# Tuning a helical minibinder against a DUF1330 protein

The target was a DUF1330 domain-containing protein from Rhodobacterales. Its binding site lay mainly on β-strands and adjoining loops.

Target sequence: MFCVLLTIGPPGEDFRPLEAYEATVLPLLADYGGERLVCLRHLDTGGETHLYAFPDEAAFERYMADPTRRRAAAPVDQAGITTGYQPVVML

Starting binder sequence: SAREEFLRDKIALLEAILAMLESQDRNYGDKLSDDDRAHLESEIGNAKAILARTIAQYEAVIS

In silico complex, binder last:
Amino acid sequence: MFCVLLTIGPPGEDFRPLEAYEATVLPLLADYGGERLVCLRHLDTGGETHLYAFPDEAAFERYMADPTRRRAAAPVDQAGITTGYQPVVML
Amino acid sequence: SAREEFLRDKIALLEAILAMLESQDRNYGDKLSDDDRAHLESEIGNAKAILARTIAQYEAVIS
């Protein structure tokens, strides 16, 4: 299993790009055998951390390369919402 | 098999997530805003739903 943390900075007053991104990518994960296991809210900032699980790293890499995911991510970046991916090991 | 191991590890992780969320509900639930409490309840429900589907997938693989 390949696990990834996605950290999302605070969306500010316009969270529509983030909502649209999440609505697009949650169904898309299944095409790569992936799933969001939990969504964590940052109490102080209103940002989010997501934990994704994929069958392997190659499945995650194909998901990241997906044109639909990349198109949905562009408005988030344009809105100045920070995002970062951190691969993690499950013990 | 690799699929069996994946599903077994995913079940174990989901059980840990659910235990964490239920502990937060027990320990922080009355200290959260109404919106934060609704989100926590939604995440507990989501974790339960994913766990149930993943168990069914695992049982199908080992049958």

The binder had 63 residues in two helices. Helix 1 covered a nonpolar patch that included target Met1, Leu37, Val38, Leu51 and Met90. Helix 2 met the backbone of target Cys39 and the charged target residues Glu35 and Arg41. Nothing here was measured; all structures and outcomes were computed.

## Trial 1: A16L, H39F and I50K

With A16L, H39F and I50K, predicted binding was diminished. Binder Ala16 had no steady contact, His39 had hydrogen-bonded to the backbone of target Cys39, and Ile50 had rested on target Glu35 and Leu37. The variant could not be placed reliably, and no single substitution could be blamed.

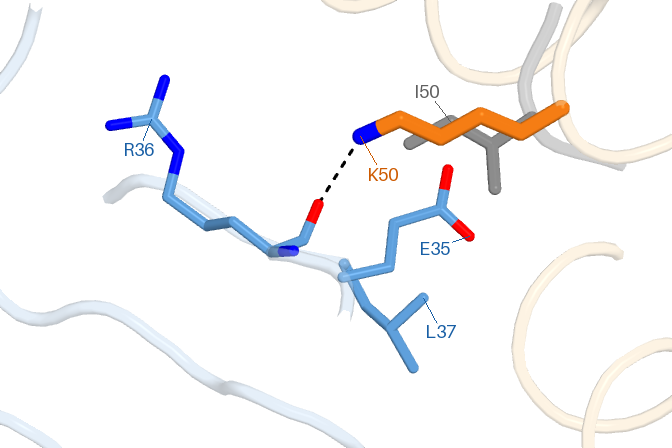
I50K, with the old side chain gray, the new one orange, and target Glu35, Arg36 and Leu37 blue. Throughout, dashed lines are the polar contacts of just the one model drawn; the discussion ignores those that don't recur across predictions.

## Trial 2: D9H

Computed affinity following D9H turned out lower. Binder Asp9, in helix 1, had only grazed target Met1, and the variant's position was uncertain. So marginal a contact did not explain the loss.

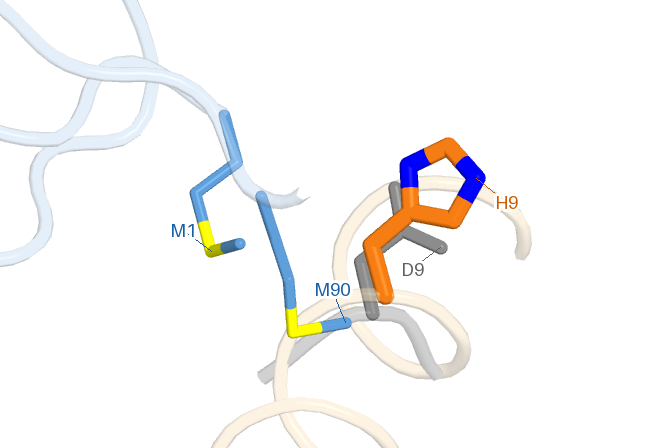
D9H with target Met1 and Met90.

## Trial 3: L13M, L14K and R53K

Against L13M, L14K and R53K, the best design so far had a large advantage in predicted binding. Both binder leucines had touched target Leu37, and Arg53 had formed a salt bridge with target Glu35. No dependable complex emerged. A charge at binder position 14 may have suited the nonpolar patch poorly, but was never tested alone.

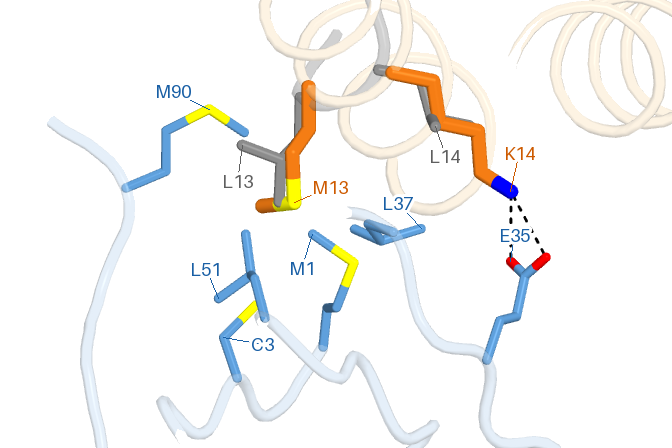
L13M and L14K with target Met1, Glu35, Leu37, Leu51 and Met90.

## Trial 4: I17F

In the I17F variant, the modelled interaction was greatly weakened. Binder Ile17 had nestled against target Leu37 and Val38, whereas the variant found no convincing fit. Phenylalanine is also nonpolar, so its larger, rigid ring was the likely difficulty.

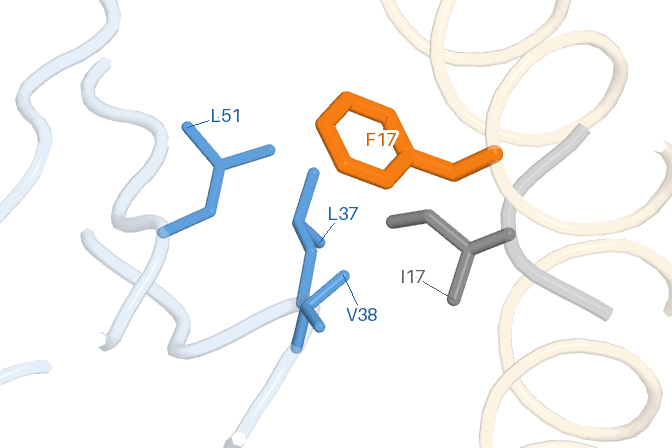
I17F with target Leu37, Val38 and Leu51.

## Trial 5: D9T

With D9T, the binder's predicted hold was weaker. As with histidine, replacing binder Asp9 left the docking uncertain. The light touch on target Met1 again offered little explanation.

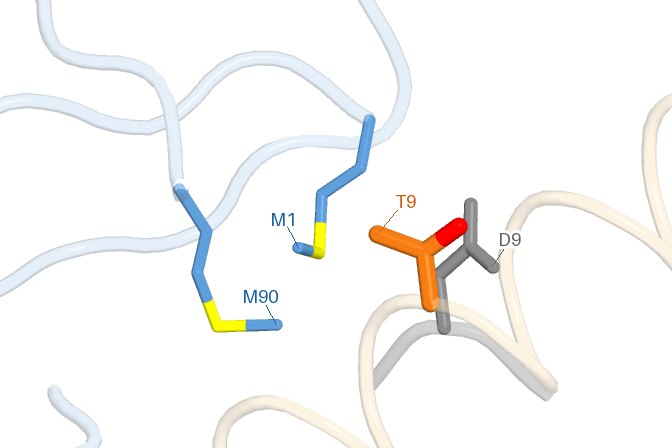
D9T with target Met1 and Met90.

## Trial 6: E43I

The E43I variant was predicted to bind worse. Binder Glu43, in helix 2, had lain against target Cys39 and hydrogen-bonded to its backbone. The new arrangement was unresolved, but an isoleucine side chain cannot make that bond, which plausibly accounted for the loss.

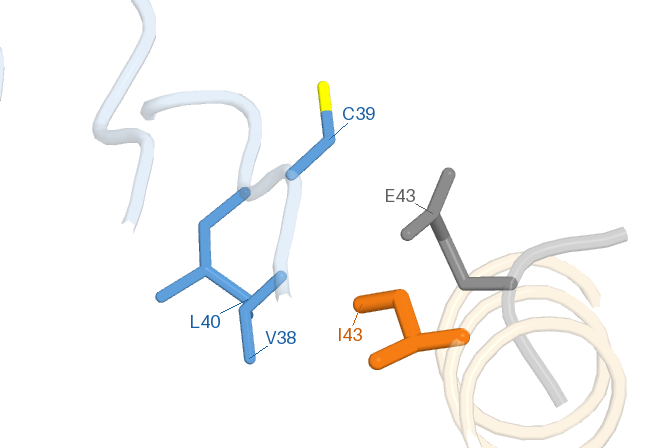
E43I with target Val38, Cys39 and Leu40.

## Trial 7: L21R

In the presence of L21R, modelled binding was sharply diminished. Binder Leu21 had covered target Val38, and the variant had no trustworthy placement. Arginine probably brought a charge, costly to remove from water, onto a nonpolar surface.

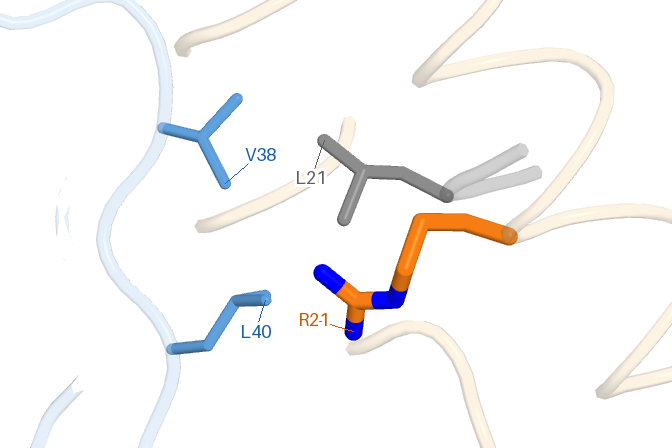
L21R with target Val38 and Leu40.

## Trial 8: K10M

Predicted affinity following K10M was far lower. Binder Lys10 had formed a salt bridge with target Glu35; the variant's contacts could not be established. Methionine keeps much of lysine's length without its charge, suggesting that the ion pair mattered.

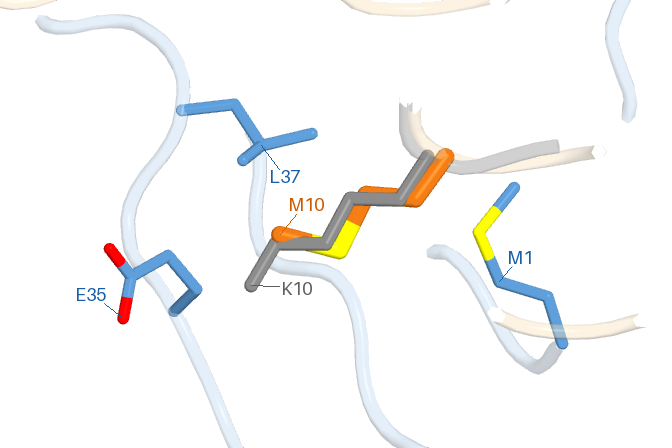
K10M with target Met1, Glu35 and Leu37.

## Trial 9: D9N, L13M and K48R

The D9N, L13M and K48R variant roughly tied with the best design so far in computed binding. Binder Asn9 still brushed target Met1, Met13 kept leucine's partners, and position 48 still lacked a steady contact. Binder Lys10 gained packing against target Met1, and binder His39 against target Cys39, without net benefit. The starting design was retained.

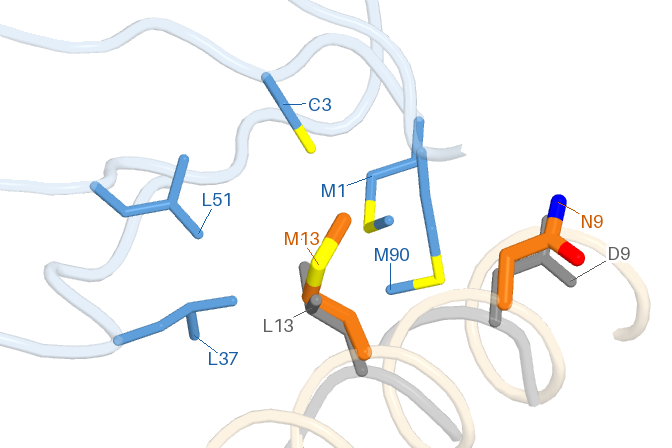
L13M and D9N with target Met1, Cys3, Leu37, Leu51 and Met90.

## Trial 10: D9I, L13M and I17K

With D9I, L13M and I17K, the predicted interaction was severely weakened. No clear binding geometry remained. Replacing binder Ile17 with lysine beside nonpolar target Leu37 and Val38 was a plausible cause, although substitutions at binder position 9 had also been costly alone.

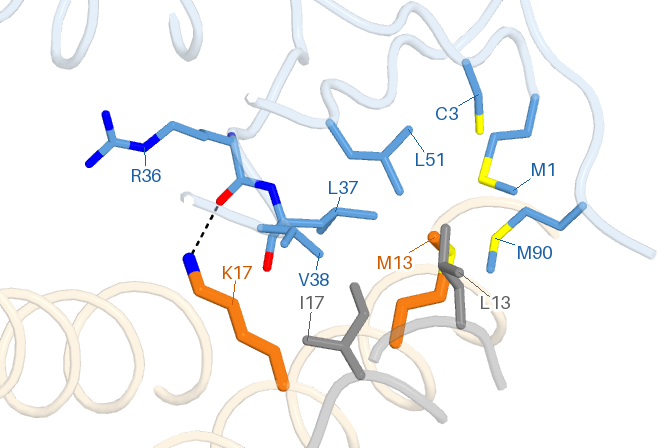
L13M and I17K with target Met1, Leu37, Val38, Leu51 and Met90.

## Trial 11: H39F

In the H39F variant, the binder's modelled hold was stronger. Binder His39 had hydrogen-bonded to the backbone of target Cys39; Phe39 instead lay against target Cys39 and Arg41. Binder Lys10 also gained contact with target Leu37. An aromatic ring can pack well against sulfur and along an arginine side chain, which apparently outweighed the lost bond.

H39F was carried forward. It had also been part of trial 1, showing how a combination can hide a useful substitution.

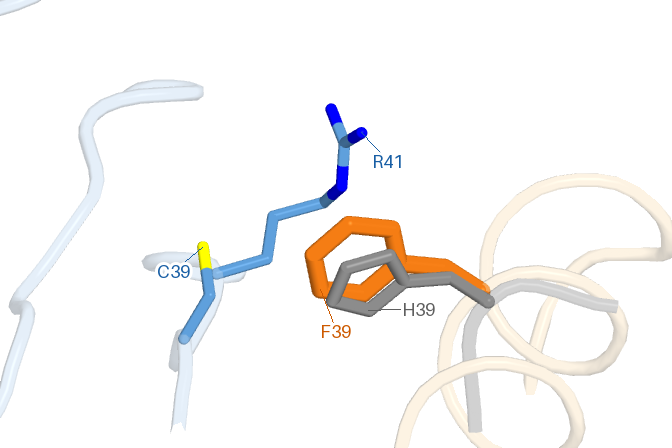
H39F with target Cys39 and Arg41.

## Trial 12: L13M

Adding L13M gave a variant predicted to bind better. Binder Met13 touched target Met1, Leu37, Leu51 and Met90, just as leucine had, while binder Asp9 now settled against target Met1. The flexible, unbranched methionine may have fitted the same patch more closely.

L13M was kept. It had brought no net gain in trial 9, where it had different companions and Phe39 was absent.

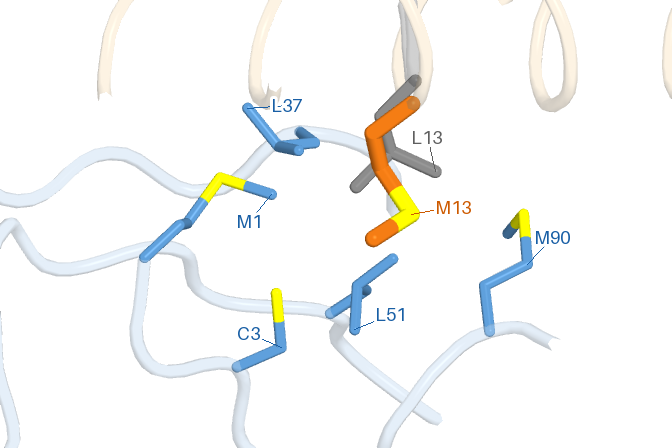
L13M with target Met1, Cys3, Leu37, Leu51 and Met90.

## Trial 13: F6M, D9H and I17A

With F6M, D9H and I17A, computed binding was greatly diminished. Binder Phe6 had rested on target Met1, Phe54 and Pro55, Asp9 on target Met1, and Ile17 on target Leu37 and Val38. The variant's placement was doubtful. Reduced nonpolar coverage probably contributed, but the effects could not be separated.

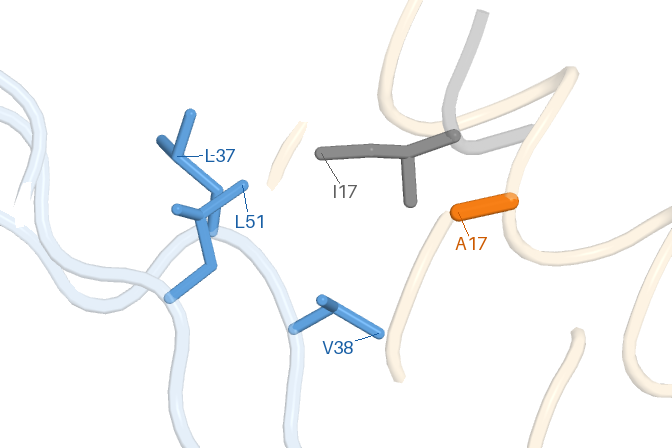
I17A, with the variant laid onto the earlier design's pose, beside target Leu37, Val38 and Leu51.

## Trial 14: G45A

Predicted affinity following G45A was essentially unchanged. Neither residue at this helix 2 position steadily touched the target. Alanine generally favors helices more than glycine does, but no benefit showed, and it was not adopted here.

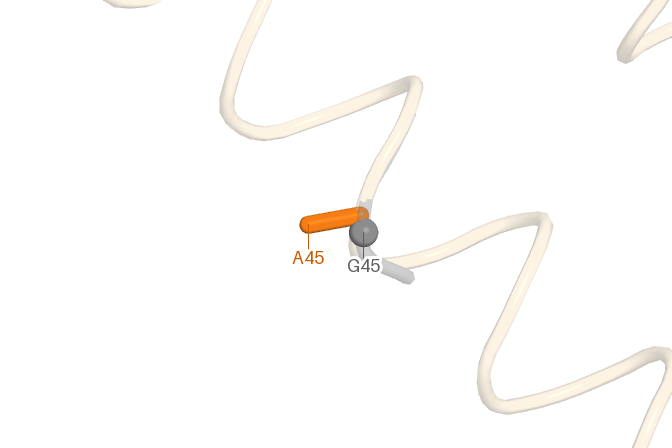
G45A, with no target residue close enough to draw.

## Trial 15: V61A

V61A came out about level with the best design so far in modelled binding. Binder position 61, near the end of helix 2, had no lasting target contact before or after. Valine stayed.

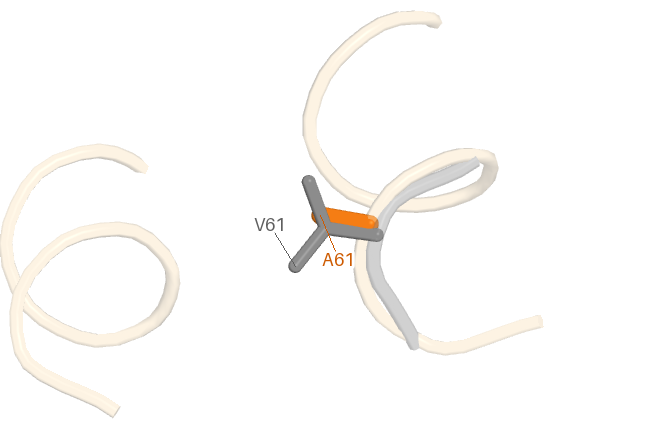
V61A, with no target residue nearby.

## Trial 16: D25L, G45A and Q57E

In the D25L, G45A and Q57E variant, the predicted interaction was strengthened. None of these binder positions steadily touched the target in either design, so contacts did not explain the gain. Improved helix stability was one possibility, although G45A alone had been neutral. All three were carried forward.

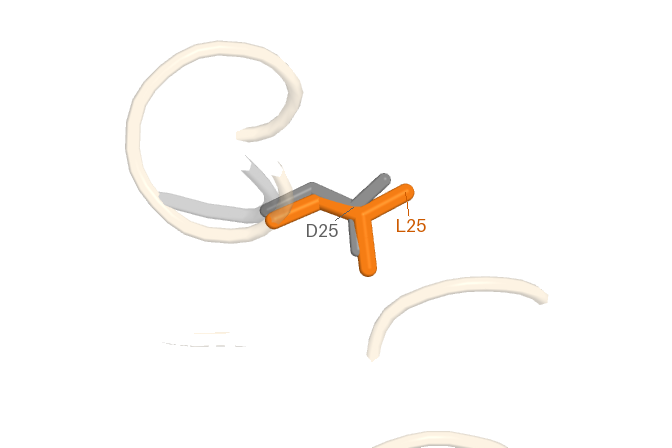
D25L, with no target residue within drawing range.

## Trial 17: A52R

With A52R, the binder's computed hold was about the same. Neither alanine nor the longer, charged arginine engaged the target from this helix 2 position. The substitution was dropped.

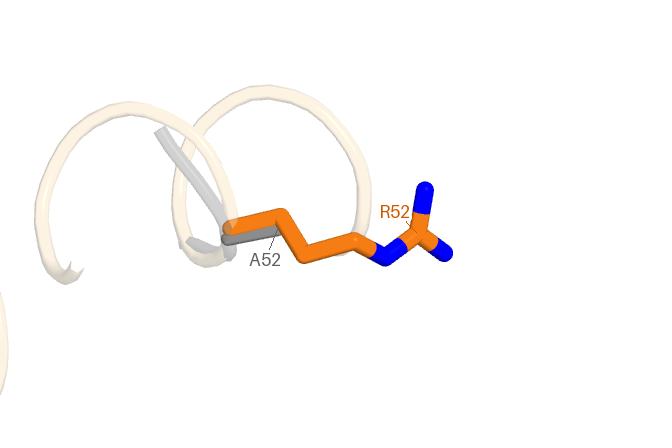
A52R, with no target residue nearby.

## Trial 18: I62V

The I62V variant was expected to bind about equally well. Shortening this side chain near the binder's C-terminus neither made nor removed a steady target contact. Isoleucine was retained.

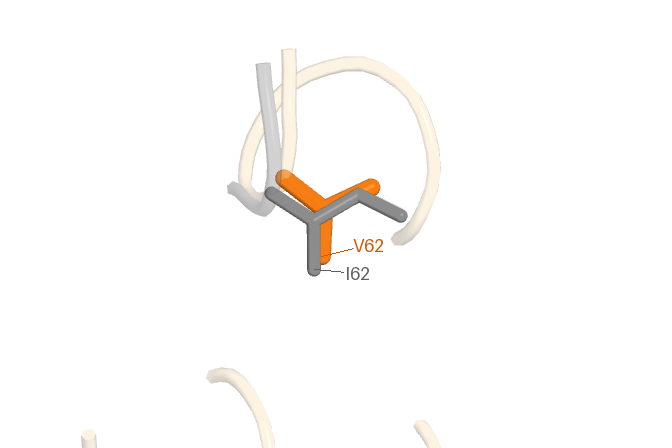
I62V, with no target residue close enough to show.

## Trial 19: F39V

In the presence of F39V, predicted binding fell steeply. Binder Phe39 had lain against target Cys39 and Arg41, whereas Val39 maintained no target contact. Since even polar histidine had reached the target, nonpolar character alone seemed insufficient without reach. Phenylalanine stayed.

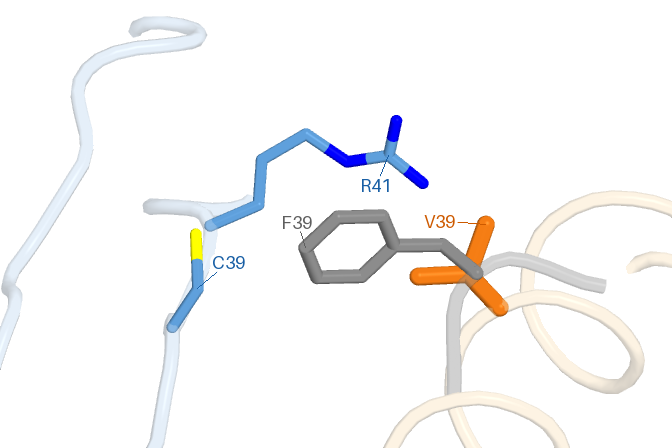
F39V with target Cys39 and Arg41.

## The final design

The best design overall came from trial 16 and carried L13M, D25L, H39F, G45A and Q57E. It was predicted to bind far better than the starting design, with a confidently modelled interface.

Final binder sequence: SAREEFLRDKIAMLEAILAMLESQLRNYGDKLSDDDRAFLESEIANAKAILARTIAEYEAVIS

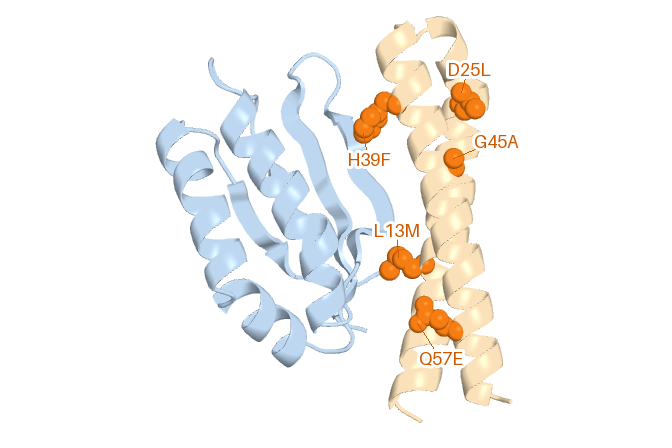
The final complex, with the target pale blue, the binder pale orange, and side chains that differ from the start as orange spheres.

## What this target wants from a binder

The predictions favored a nonpolar face on helix 1, built from binder Phe6, Met13, Leu14, Ile17 and Leu21, over the patch around target Met1, Leu37 and Val38. Shape appeared to matter: methionine was preferred to leucine at binder position 13, and isoleucine to phenylalanine at 17. On helix 2, position 39 did best with an aromatic ring reaching target Cys39 and Arg41.

The favored design also kept its polar partners. Binder Lys10 and Arg53 paired with target Glu35, against which binder Ile50 rested; binder Asp36 paired with target Arg41; and binder Glu43 bonded to the backbone of target Cys39. Of these, only Lys10 and Glu43 were tested individually, and both replacements lowered predicted binding.

The predictions argued against charge on the binder's nonpolar face, most clearly at position 21, as well as a bulky ring at 17, a short side chain at 39, and histidine or threonine at 9. Single substitutions away from the interface made little difference, although one combination there improved predicted binding.